The target is the ubiquinone/menaquinone biosynthesis C-methylase UbiE from Clostridium, or possibly one domain of it.

Target sequence: MNFYEKLSTVYDTVFSYNENTHKLLRETLNLSRGERFLDVACGTGTYSLALNKDGFSGCGVDLDNKMIEIAKTKSNELNNLGFNTMDMREINLQFHNTFNLIYCIGNSLVHLSNALEIEKAINDFYSILQENGYILIQIINYDRILKNNIKNLPTIQKDNVDFVRNYDYKKDENKIYFNTELRIQGDTNVYKGSTPLIPLKSKDLINIIKKCGFKDIEVFGDFKKSVFNIDSYGLIIRACK

Starting minibinder: MKRFRIKKVESSNEKGAKIELWGFDKKDKTFKIIFFDENNRSAGVTISAEEAKERKEAVKKVAKELGFSLTIEFEEVK

Folding the sequences together gives this model.
């Protein structure tokens, strides 16, 4: 069993529900208008399920079929909440002018291969979003990571799981290799992963969003809507079509 | 095989209800059609159809059976 397969079995333990994330997503939608969401790279569907419990209808997509299988199981086949195994690079093939909120959180956007793929993804969000709809994107603040040459993220230690997280910046490739180790109590194996990420800086992401046609761009350092600055842990952007 | 995206979906009935397409599951080769009534209550149908033509015909059939006015267009992606 490889790292990603093992991670999926403990995903909700490692990446648990955060009330502030849910609150920001919920306030961006209007329940009385029946507004709908698209959860891009939804994982096991944590926030899709939370929004659906609030009364919103929507869809979650993820490339990893095992994540989608878990999400479908948790949703118990609800009619107004859909989950699809889908590559985010292909969402413009499958949706048309449907959603009032498209969100891509959990640092998922920087898993794409290059800045052109990121730009295409955001352009596709624009094209399938209804007029006056919103995107909400969260990545890690790579301005901080690069400025301070940060090589280690805090180890996630929950219940019987240790999740070690390290960065290895390769400047000549313009990549940060996300190196991980997953240890589970009672399992003698150490599951290791290495994923090339794009260390996308705040100005570059904001410029891409503007170039794609979005307006009223808000930039936060966390899901509590704190003012974004170099010391912020996150880069959260909400923008209007 | 040629790839197609949805260019336009417009639907209604006299009560203001509508049809939406909620994507294609790449693994299961299925897609979901969602119906919203005038009070935003919903019902869904999952259909097995991989090709754009088959998906288009399935949506047209459902729309006709339920009395919806439907315009649906696909366009080829280069």
């Amino acid at each position: 069993m490889n790292f990603y397969e093992k991670l999926s079995t403990v995903y909700d333990t490692v990446f648990s529900y955060n009330e502030n994330t849910h609150k920001l997503l919920r306030e961006t939608l209007n329940l009385s208008r029946g507004e709908r969401f698209l959860d891009v790279a939804c994982g096991t569907g944590t926030y899709s399920l939370a929004l659906n419990k609030d009364g919103f209808s929507g869809c979650g997509v993820d490339l990893d079929n095992k994540m989608i299988e878990i999400a479908k199981t948790k949703s118990n086949e609800l009619n107004n909440l859909g989950f699809n195994t889908m590559d985010m690079r292909e969402i413009n093939l499958q949706f048309h002018n449907t959603f009032n909120l498209i969100y891509c959180i959990g640092n998922s956007l920087v898993h794409l291969s290059n800045a052109l793929e990121i730009e295409k993804a955001i352009n596709d969000f624009y094209s399938i979003l209804q007029e006056n709809g919103y995107i909400l994107i969260q990545i890690i603040n790579y301005d901080r990571i690069l400025k301070n040459n940060i090589k280690n993220l805090p180890t996630i230690q929950k219940d019987n799981v240790d999740f070690v997280r390290n960065y290895d910046y390769k400047k000549d490739e313009n990549k940060i290799y996300f190196n991980t180790e997953l240890r589970i109590q009672g399992d003698t194996n150490v599951y290791k992963g290495s994923t090339p990420l794009i260390p996308l800086k705040s100005k570059d992401l904001i410029n891409i969003i503007k170039k794609c046609g979005f307006k009223d761009i808000e930039v936060f350092g966390d899901f509590k809507k704190s003012v974004f600055n170099i010391d912020s842990y996150g880069l959260i952007i909400r923008a209007c079509k | 095989m040629k790839r197609f995206r949805i260019k336009k979906v417009e639907s209604s009935n006299e009560k203001g209800a509508k049809i939406e397409l909620w994507g294609f599951d790449k693994k299961d080769k299925t897609f979901k059609i969602i119906f919203f009534d005038e009070n935003n209550r919903s019902a869904g149908v999952t259909i097995s159809a991989e090709e754009a033509k088959e998906r288009k015909e399935a949506v047209k059939k459902v729309a006709k059976e339920l009395g919806f006015s439907l315009t649906i267009e696909f366009e080829e992606v280069k």

Every structure and every effect of a sequence change described here comes from computational prediction, not from measurement.

The first variant edits the binder's Asp28 to Glu, Arg55 to Lys and Val59 to Ala. Asp28, in a loop, forms a salt bridge with the target's Lys72, while in the helix Arg55 hydrogen bonds to the target's Gln94 and Val59 has no steady partner. Set against the target, the variant shows a predicted loss in affinity. It has no reliable placement, and the three edits can't be told apart here.

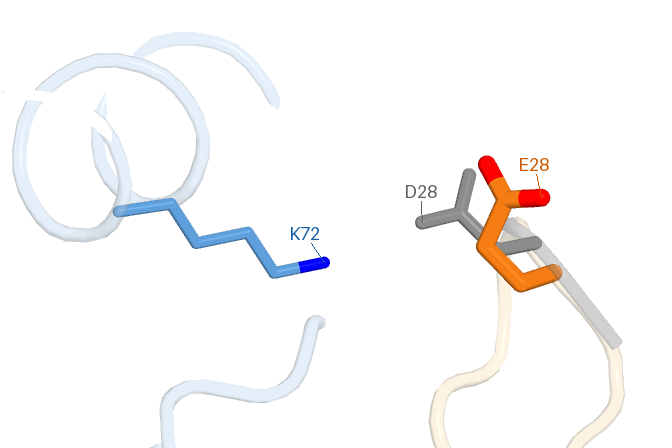
Asp28 to Glu beside the target's Lys72, with the old side chain in gray, the new one in orange and target residues in blue. Each close-up shows one of several predicted models, with close polar atoms joined by dashes; the discussion ignores those that don't recur across predictions.

Next comes Arg55 to Lys alone, replacing the binder side chain that reaches the target's Gln94. The predicted outcome, compared with the running best, is a loss, with no dependable pose. Lysine keeps the charge, so what matters is probably arginine's longer reach or its broad, hydrogen-bonding guanidinium group.

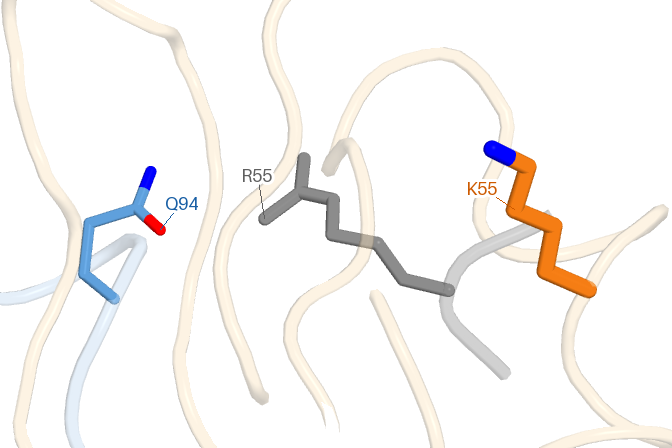
Arg55 to Lys, overlaid on the earlier design's pose, with the target's Gln94.

Three strand edits follow: Ile34 to Glu, Asn40 to Arg and Ser42 to Ala. The old residues only graze the target, Ile34 at Asn79, Asn40 at Arg33 and Gly34, and Ser42 at Asn80. The predicted strength of binding shrinks, and the pose becomes uncertain. An arginine near the target's Arg33 could be repelled, though any of the edits may be responsible.

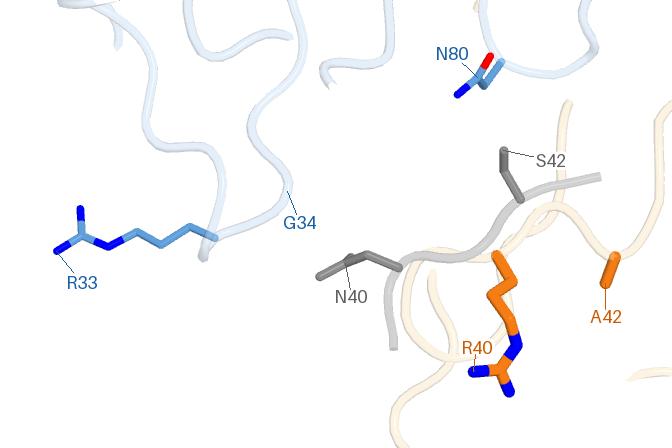
Asn40 to Arg and Ser42 to Ala, overlaid on the earlier pose, with the target's Arg33, Gly34 and Asn80.

Another variant takes Leu21 to Ile, Lys27 to Val and Asp28 to Glu. Leu21 brushes the target's Gln94, Phe95 and Thr98, Lys27 rests against its Asn65 and Thr85, and Asp28 pairs with its Lys72. This variant should bind more tightly, by prediction, and becomes the running best.

Val27 keeps the lysine's partners, which suggests that the spot needs no charge, and Ile21 stays in light contact. Glu28 gives up the salt bridge and lies near the target's like-charged Glu69. The binder's Ile6 also loses a hydrogen bond to the target's His96, and its Lys32 lets go of the target's Asn79. These contacts don't explain the gain.

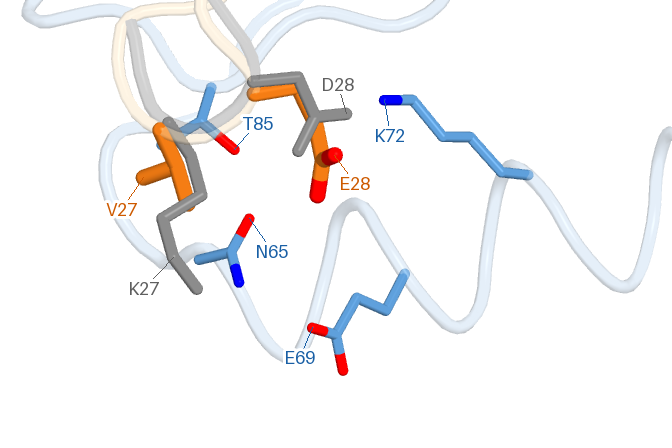
Lys27 to Val and Asp28 to Glu with the target's Asn65, Glu69, Lys72 and Thr85.

On that background come Gly23 to Phe, Asp25 to Arg and Val27 to Lys. Gly23 skims the target's Asn84, Met86, Gln94 and Phe95, and Val27 leans on its Asn65 and Thr85. Asp25 forms a salt bridge with the target's Lys72, lies against its Asn84 and Thr85, and hydrogen bonds to the Thr85 backbone. The prediction is a large loss in affinity, without a settled pose. Arg25 would face a positive charge, and Phe23 may not fit where glycine did.

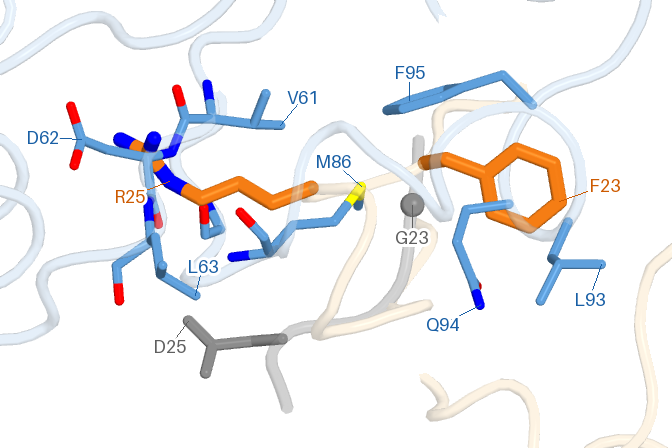
Asp25 to Arg and Gly23 to Phe, overlaid on the earlier pose, with target residues including Asn84, Met86, Gln94 and Phe95.

The next edits are Ala17 to Gly, Ala43 to Thr and Val59 to Ala. Ala43 lightly touches the target's Asn79, and the other two have no steady contact. Compared with the running best, the predicted outcome is a large gain, and all three are carried forward.

The new residues touch no more than the old ones did. Elsewhere, the binder's Ile6 gains a backbone-to-backbone hydrogen bond with the target's Leu93 and settles against its Gln94. The effect may be indirect, since threonine favors strands, alanine favors helices and glycine eases turns, but no single edit can be credited.

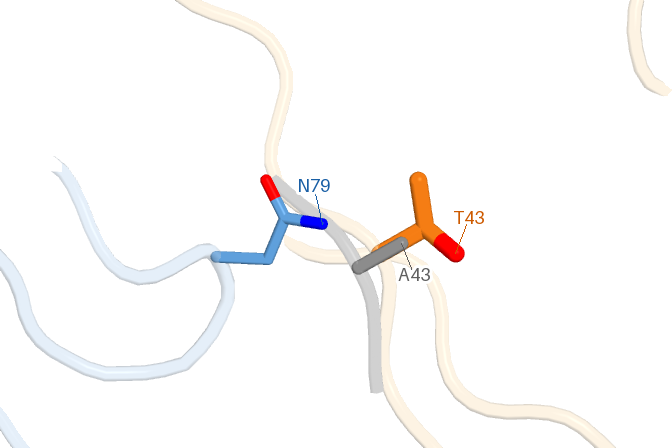
Ala43 to Thr beside the target's Asn79.

Then come Ile6 to Tyr, Lys7 to Phe and Glu28 to Trp. Besides its bond to the target's Leu93, Ile6 lies against Gln94 and His96 there. Lys7 brushes that same histidine, and Glu28 by now forms a salt bridge with the target's Lys72. The predicted strength of binding shrinks sharply, leaving no clear pose. The aromatic rings may crowd the interface, and tryptophan can't supply the negative charge.

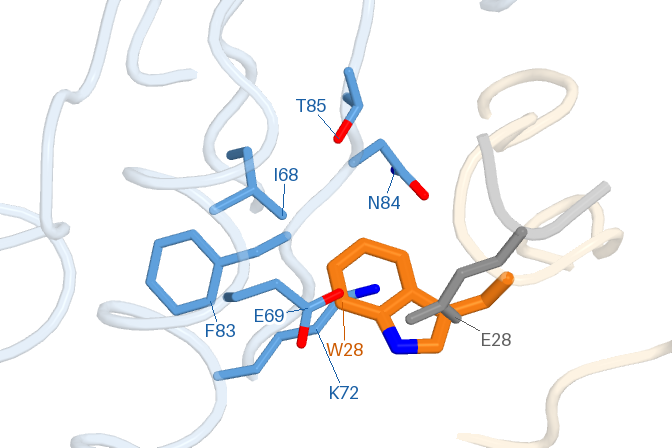
Glu28 to Trp, overlaid on the earlier pose, with target residues including Ile68, Glu69 and Lys72.

Arg5 to Trp changes a residue in the binder's first strand that rests on the target's Leu93. This variant is expected to bind less tightly than the running best. Trp5 still meets the leucine, but the binder's Val77 no longer does, and Ile6 loses its backbone bond to it. The rigid ring may displace neighbors that a flexible arginine accommodates.

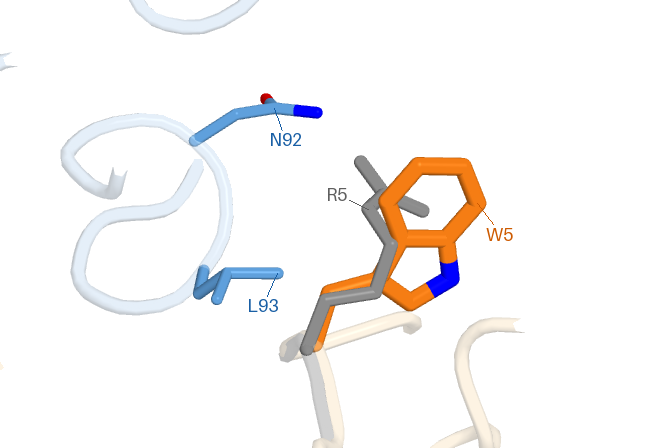
Arg5 to Trp with the target's Asn92 and Leu93.

The following variant combines Lys8 to Asn, Gly23 to Pro and Gly44 to Ser. All three sit in strands and make glancing contact with the target: Lys8 at His96, Gly23 around Asn84 and Phe95, and Gly44 at Asn79. The result is a large predicted loss in affinity and no trustworthy placement. Proline is a plausible cause, because it lacks the backbone NH that strands use for pairing.

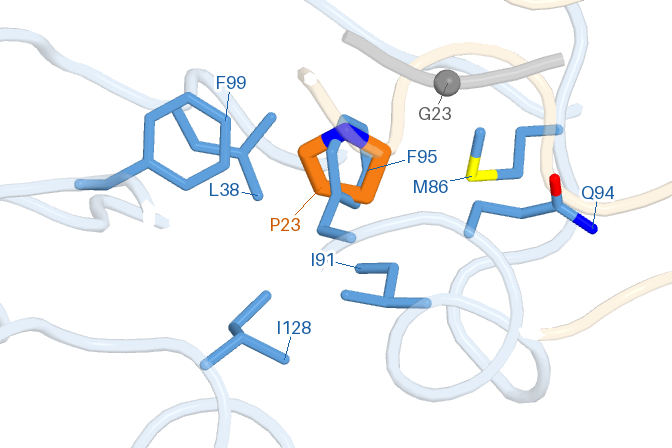
Gly23 to Pro, overlaid on the earlier pose, with target residues including Met86, Gln94 and Phe95.

Lys32 to Ile edits the binder's third strand, where the lysine hydrogen bonds to the backbone of the target's Leu78. Against the running best, the computed outcome is a large loss. Ile32 sits against the target's Gly82 instead, and the binder's Trp22 slips off the target's Leu81. A short hydrocarbon apparently can't stand in for a long side chain with a polar tip.

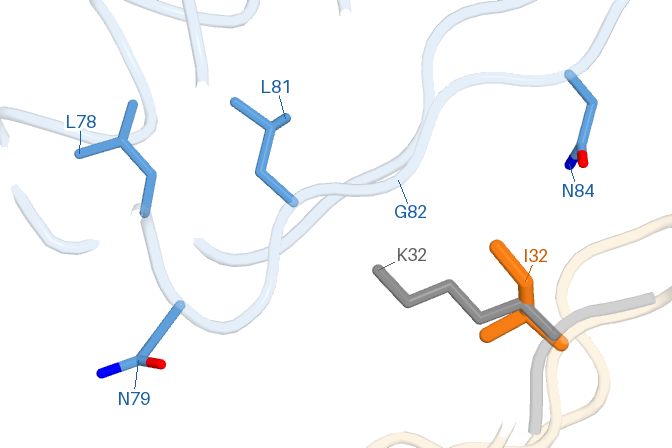
Lys32 to Ile with the target's Leu78, Asn79, Leu81, Gly82 and Asn84.

Next are Trp22 to Pro, Asp25 to His and Arg55 to Glu. Trp22 covers the target's Ser57, Gly58, Cys59, Asn80 and Leu81, and its backbone hydrogen bonds to the target's Asn84. Asp25 and Arg55 hold the target's Lys72 and Gln94, respectively. Predicted binding strength falls steeply, and no convincing pose remains. Any of these could be costly, since the variant removes a broad packing surface, a salt bridge and an arginine that even lysine did not replace.

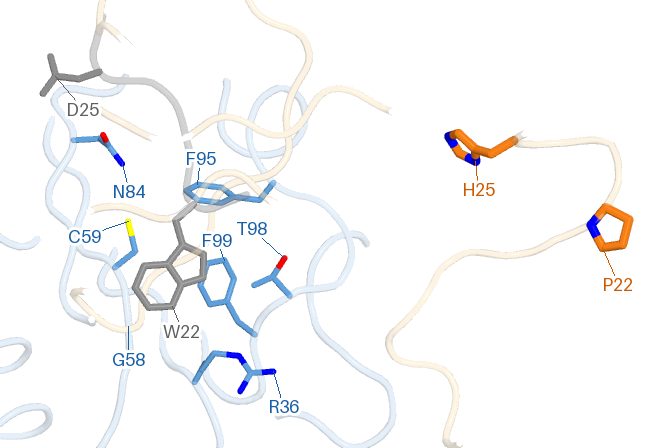
Trp22 to Pro and Asp25 to His, overlaid on the earlier pose, with target residues including Gly58, Cys59 and Asn84.

Lys18 to Arg, Phe24 to Glu and Arg55 to Lys come together. Lys18 lies near the target's like-charged Arg36, Phe24 skims its Asn84, Thr85, Met86 and Gln94, and Arg55 bonds to that glutamine. The variant is predicted to bind far less tightly than the running best, and its position is unresolved. Lys55 was already unfavorable alone, and a charge at position 24, close to the target's methionine, may add to the cost.

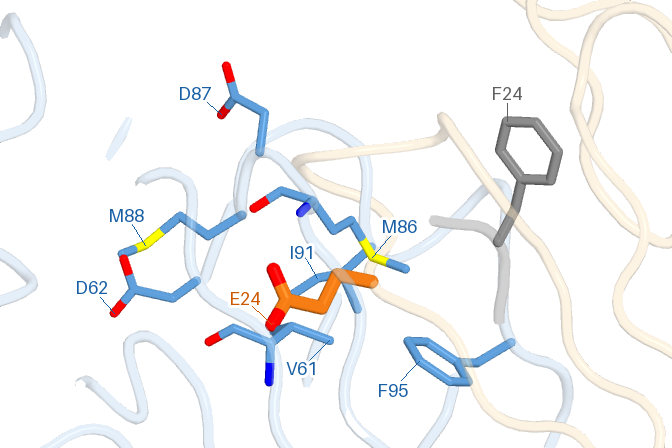
Phe24 to Glu, overlaid on the earlier pose, with target residues including Asp62, Met86, Asp87 and Phe95.

Another set is Lys18 to Phe, Glu20 to Tyr and Lys32 to Asn. Lys18 neighbors the target's Arg36, Glu20 forms a salt bridge with that arginine and also rests on the target's Thr98, and Lys32 reaches the backbone of its Leu78. The predicted loss in affinity is large, with no firm pose. Any relief from repulsion at position 18 may be outweighed by losing the salt bridge and shortening residue 32.

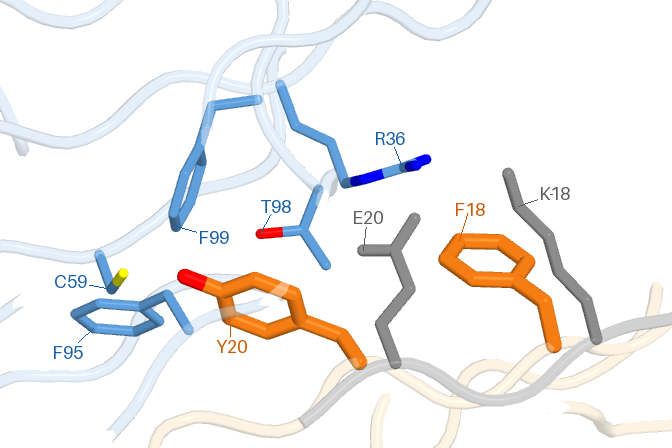
Glu20 to Tyr and Lys18 to Phe with target residues including Arg36, Phe95 and Thr98.

Phe4 to Gly removes a ring in the binder's first strand that only brushes the target's Leu93. Relative to the running best, the predicted outcome is a loss. The light contact persists, and the binder's Arg3 even gains a salt bridge with the target's Glu90. The interface offers no explanation, so perhaps the phenylalanine supports the binder's own fold.

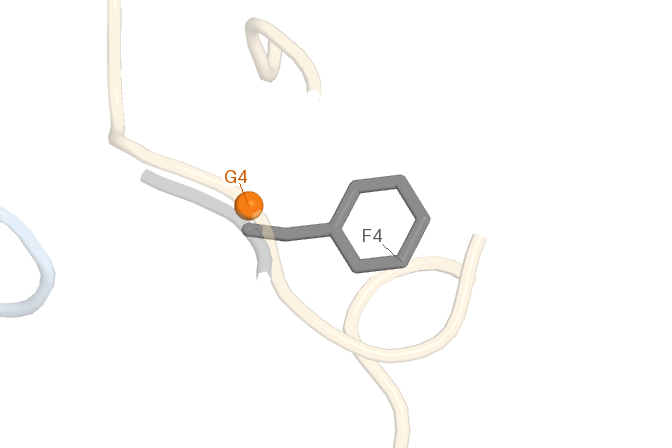
Phe4 to Gly, with no target residue close enough to be drawn.

Glu20 to Gly takes away the binder side chain that pairs with the target's Arg36 and lies on its Thr98. The predicted strength of binding drops sharply, and the pose is no longer well defined. This single edit shows that the position matters, probably through both charge and packing, although glycine may also loosen the strand.

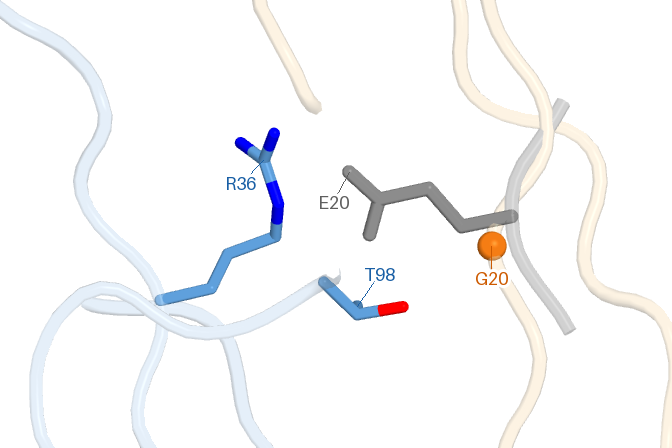
Glu20 to Gly, overlaid on the earlier pose, with the target's Arg36 and Thr98.

Lys26 to Pro alters a binder loop residue that sits against the target's Thr85 and shares a backbone-to-backbone hydrogen bond with it. The variant is expected to bind much less tightly than the running best. Pro26 makes only faint contact with the threonine, and the bond is gone, likely because proline has no amide hydrogen and restricts the loop's shape.

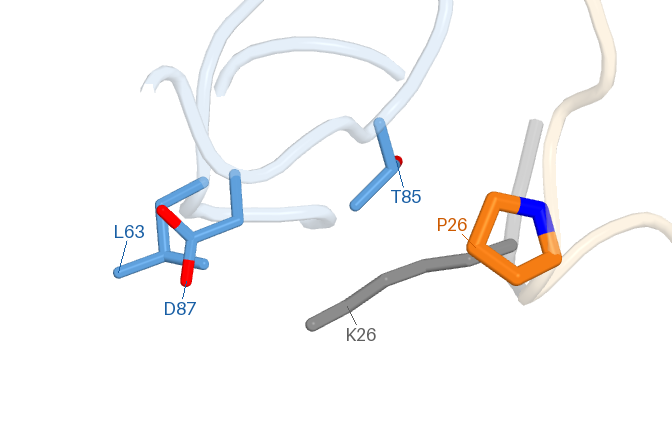
Lys26 to Pro with the target's Leu63, Thr85 and Asp87.

Then come Arg3 to Glu, Glu20 to Val and Asp25 to Pro. Arg3 grazes the target's Glu90 and Leu93, while Glu20 and Asp25 pair with its Arg36 and Lys72, respectively. The prediction is a large loss in affinity, with no reliable placement. Neither valine nor proline can form those salt bridges, and Glu3 would approach a like charge, so the causes may be several.

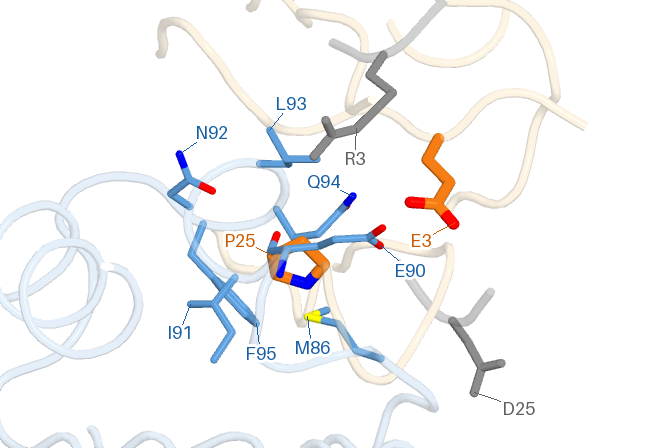
Asp25 to Pro and Arg3 to Glu, overlaid on the earlier pose, with target residues including Met86, Glu90 and Leu93.

Ile34 to Ala trims a residue in the binder's third strand that just reaches the target's Asn79. Compared with the running best, the predicted outcome is a gain, and the edit is kept.

Ala34 has no steady target contact. The binder's Lys32 now hydrogen bonds to the target's Asn84, despite coming near its Lys72, and Ile6 gains packing on the target's Phe95 while giving up the backbone bond to its Leu93. A small, neutral side chain may let the binder's sheet settle more comfortably.

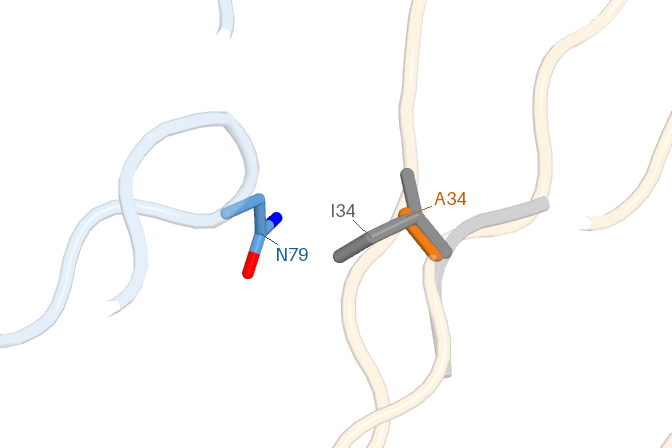
Ile34 to Ala beside the target's Asn79.

That variant is the best overall, with a confidently modelled interface and far better predicted binding than the start. It carries Ala17 to Gly, Leu21 to Ile, Lys27 to Val, Asp28 to Glu, Ile34 to Ala, Ala43 to Thr and Val59 to Ala.

Final sequence: MKRFRIKKVESSNEKGGKIEIWGFDKVEKTFKIAFFDENNRSTGVTISAEEAKERKEAAKKVAKELGFSLTIEFEEVK

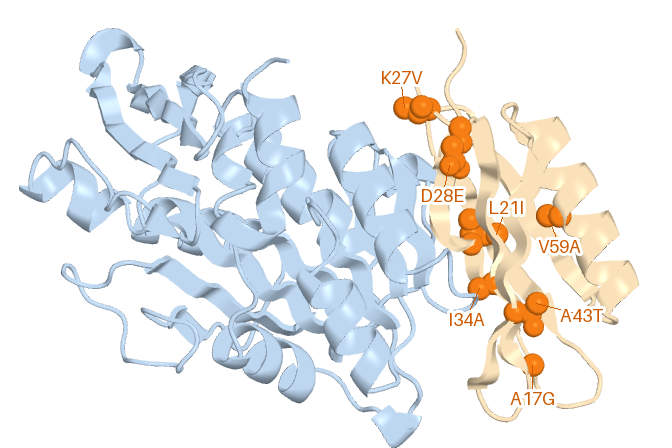
The whole final complex, with the target in pale blue, the binder in pale orange and side chains that differ from the start as orange spheres.

Against this target, the predictions favor a binder whose second strand and following loop carry the interface. That means an acid at position 20 for the target's Arg36, a large aromatic at 22 over its Ser57 to Cys59 stretch, and acids at 25 and 28 for its Lys72. Position 26 needs a backbone free to bond with the target's Thr85. Single edits support Glu20 and that backbone, while the case for Trp22 and the other acids rests on contacts and combined edits.

Around this core, the predictions favor a long, polar-tipped side chain at binder position 32, arginine at 55 for the target's Gln94, and alanine over isoleucine at 34. On the first strand, they favor keeping Phe4, along with Arg5 and Ile6, which line the target's Leu93 to His96. They argue against proline in the central strand and loop, against removing the paired acids, and against adding bulky rings at existing contacts. The predicted gains come with modest edits at the margins, which leave the central contacts largely in place.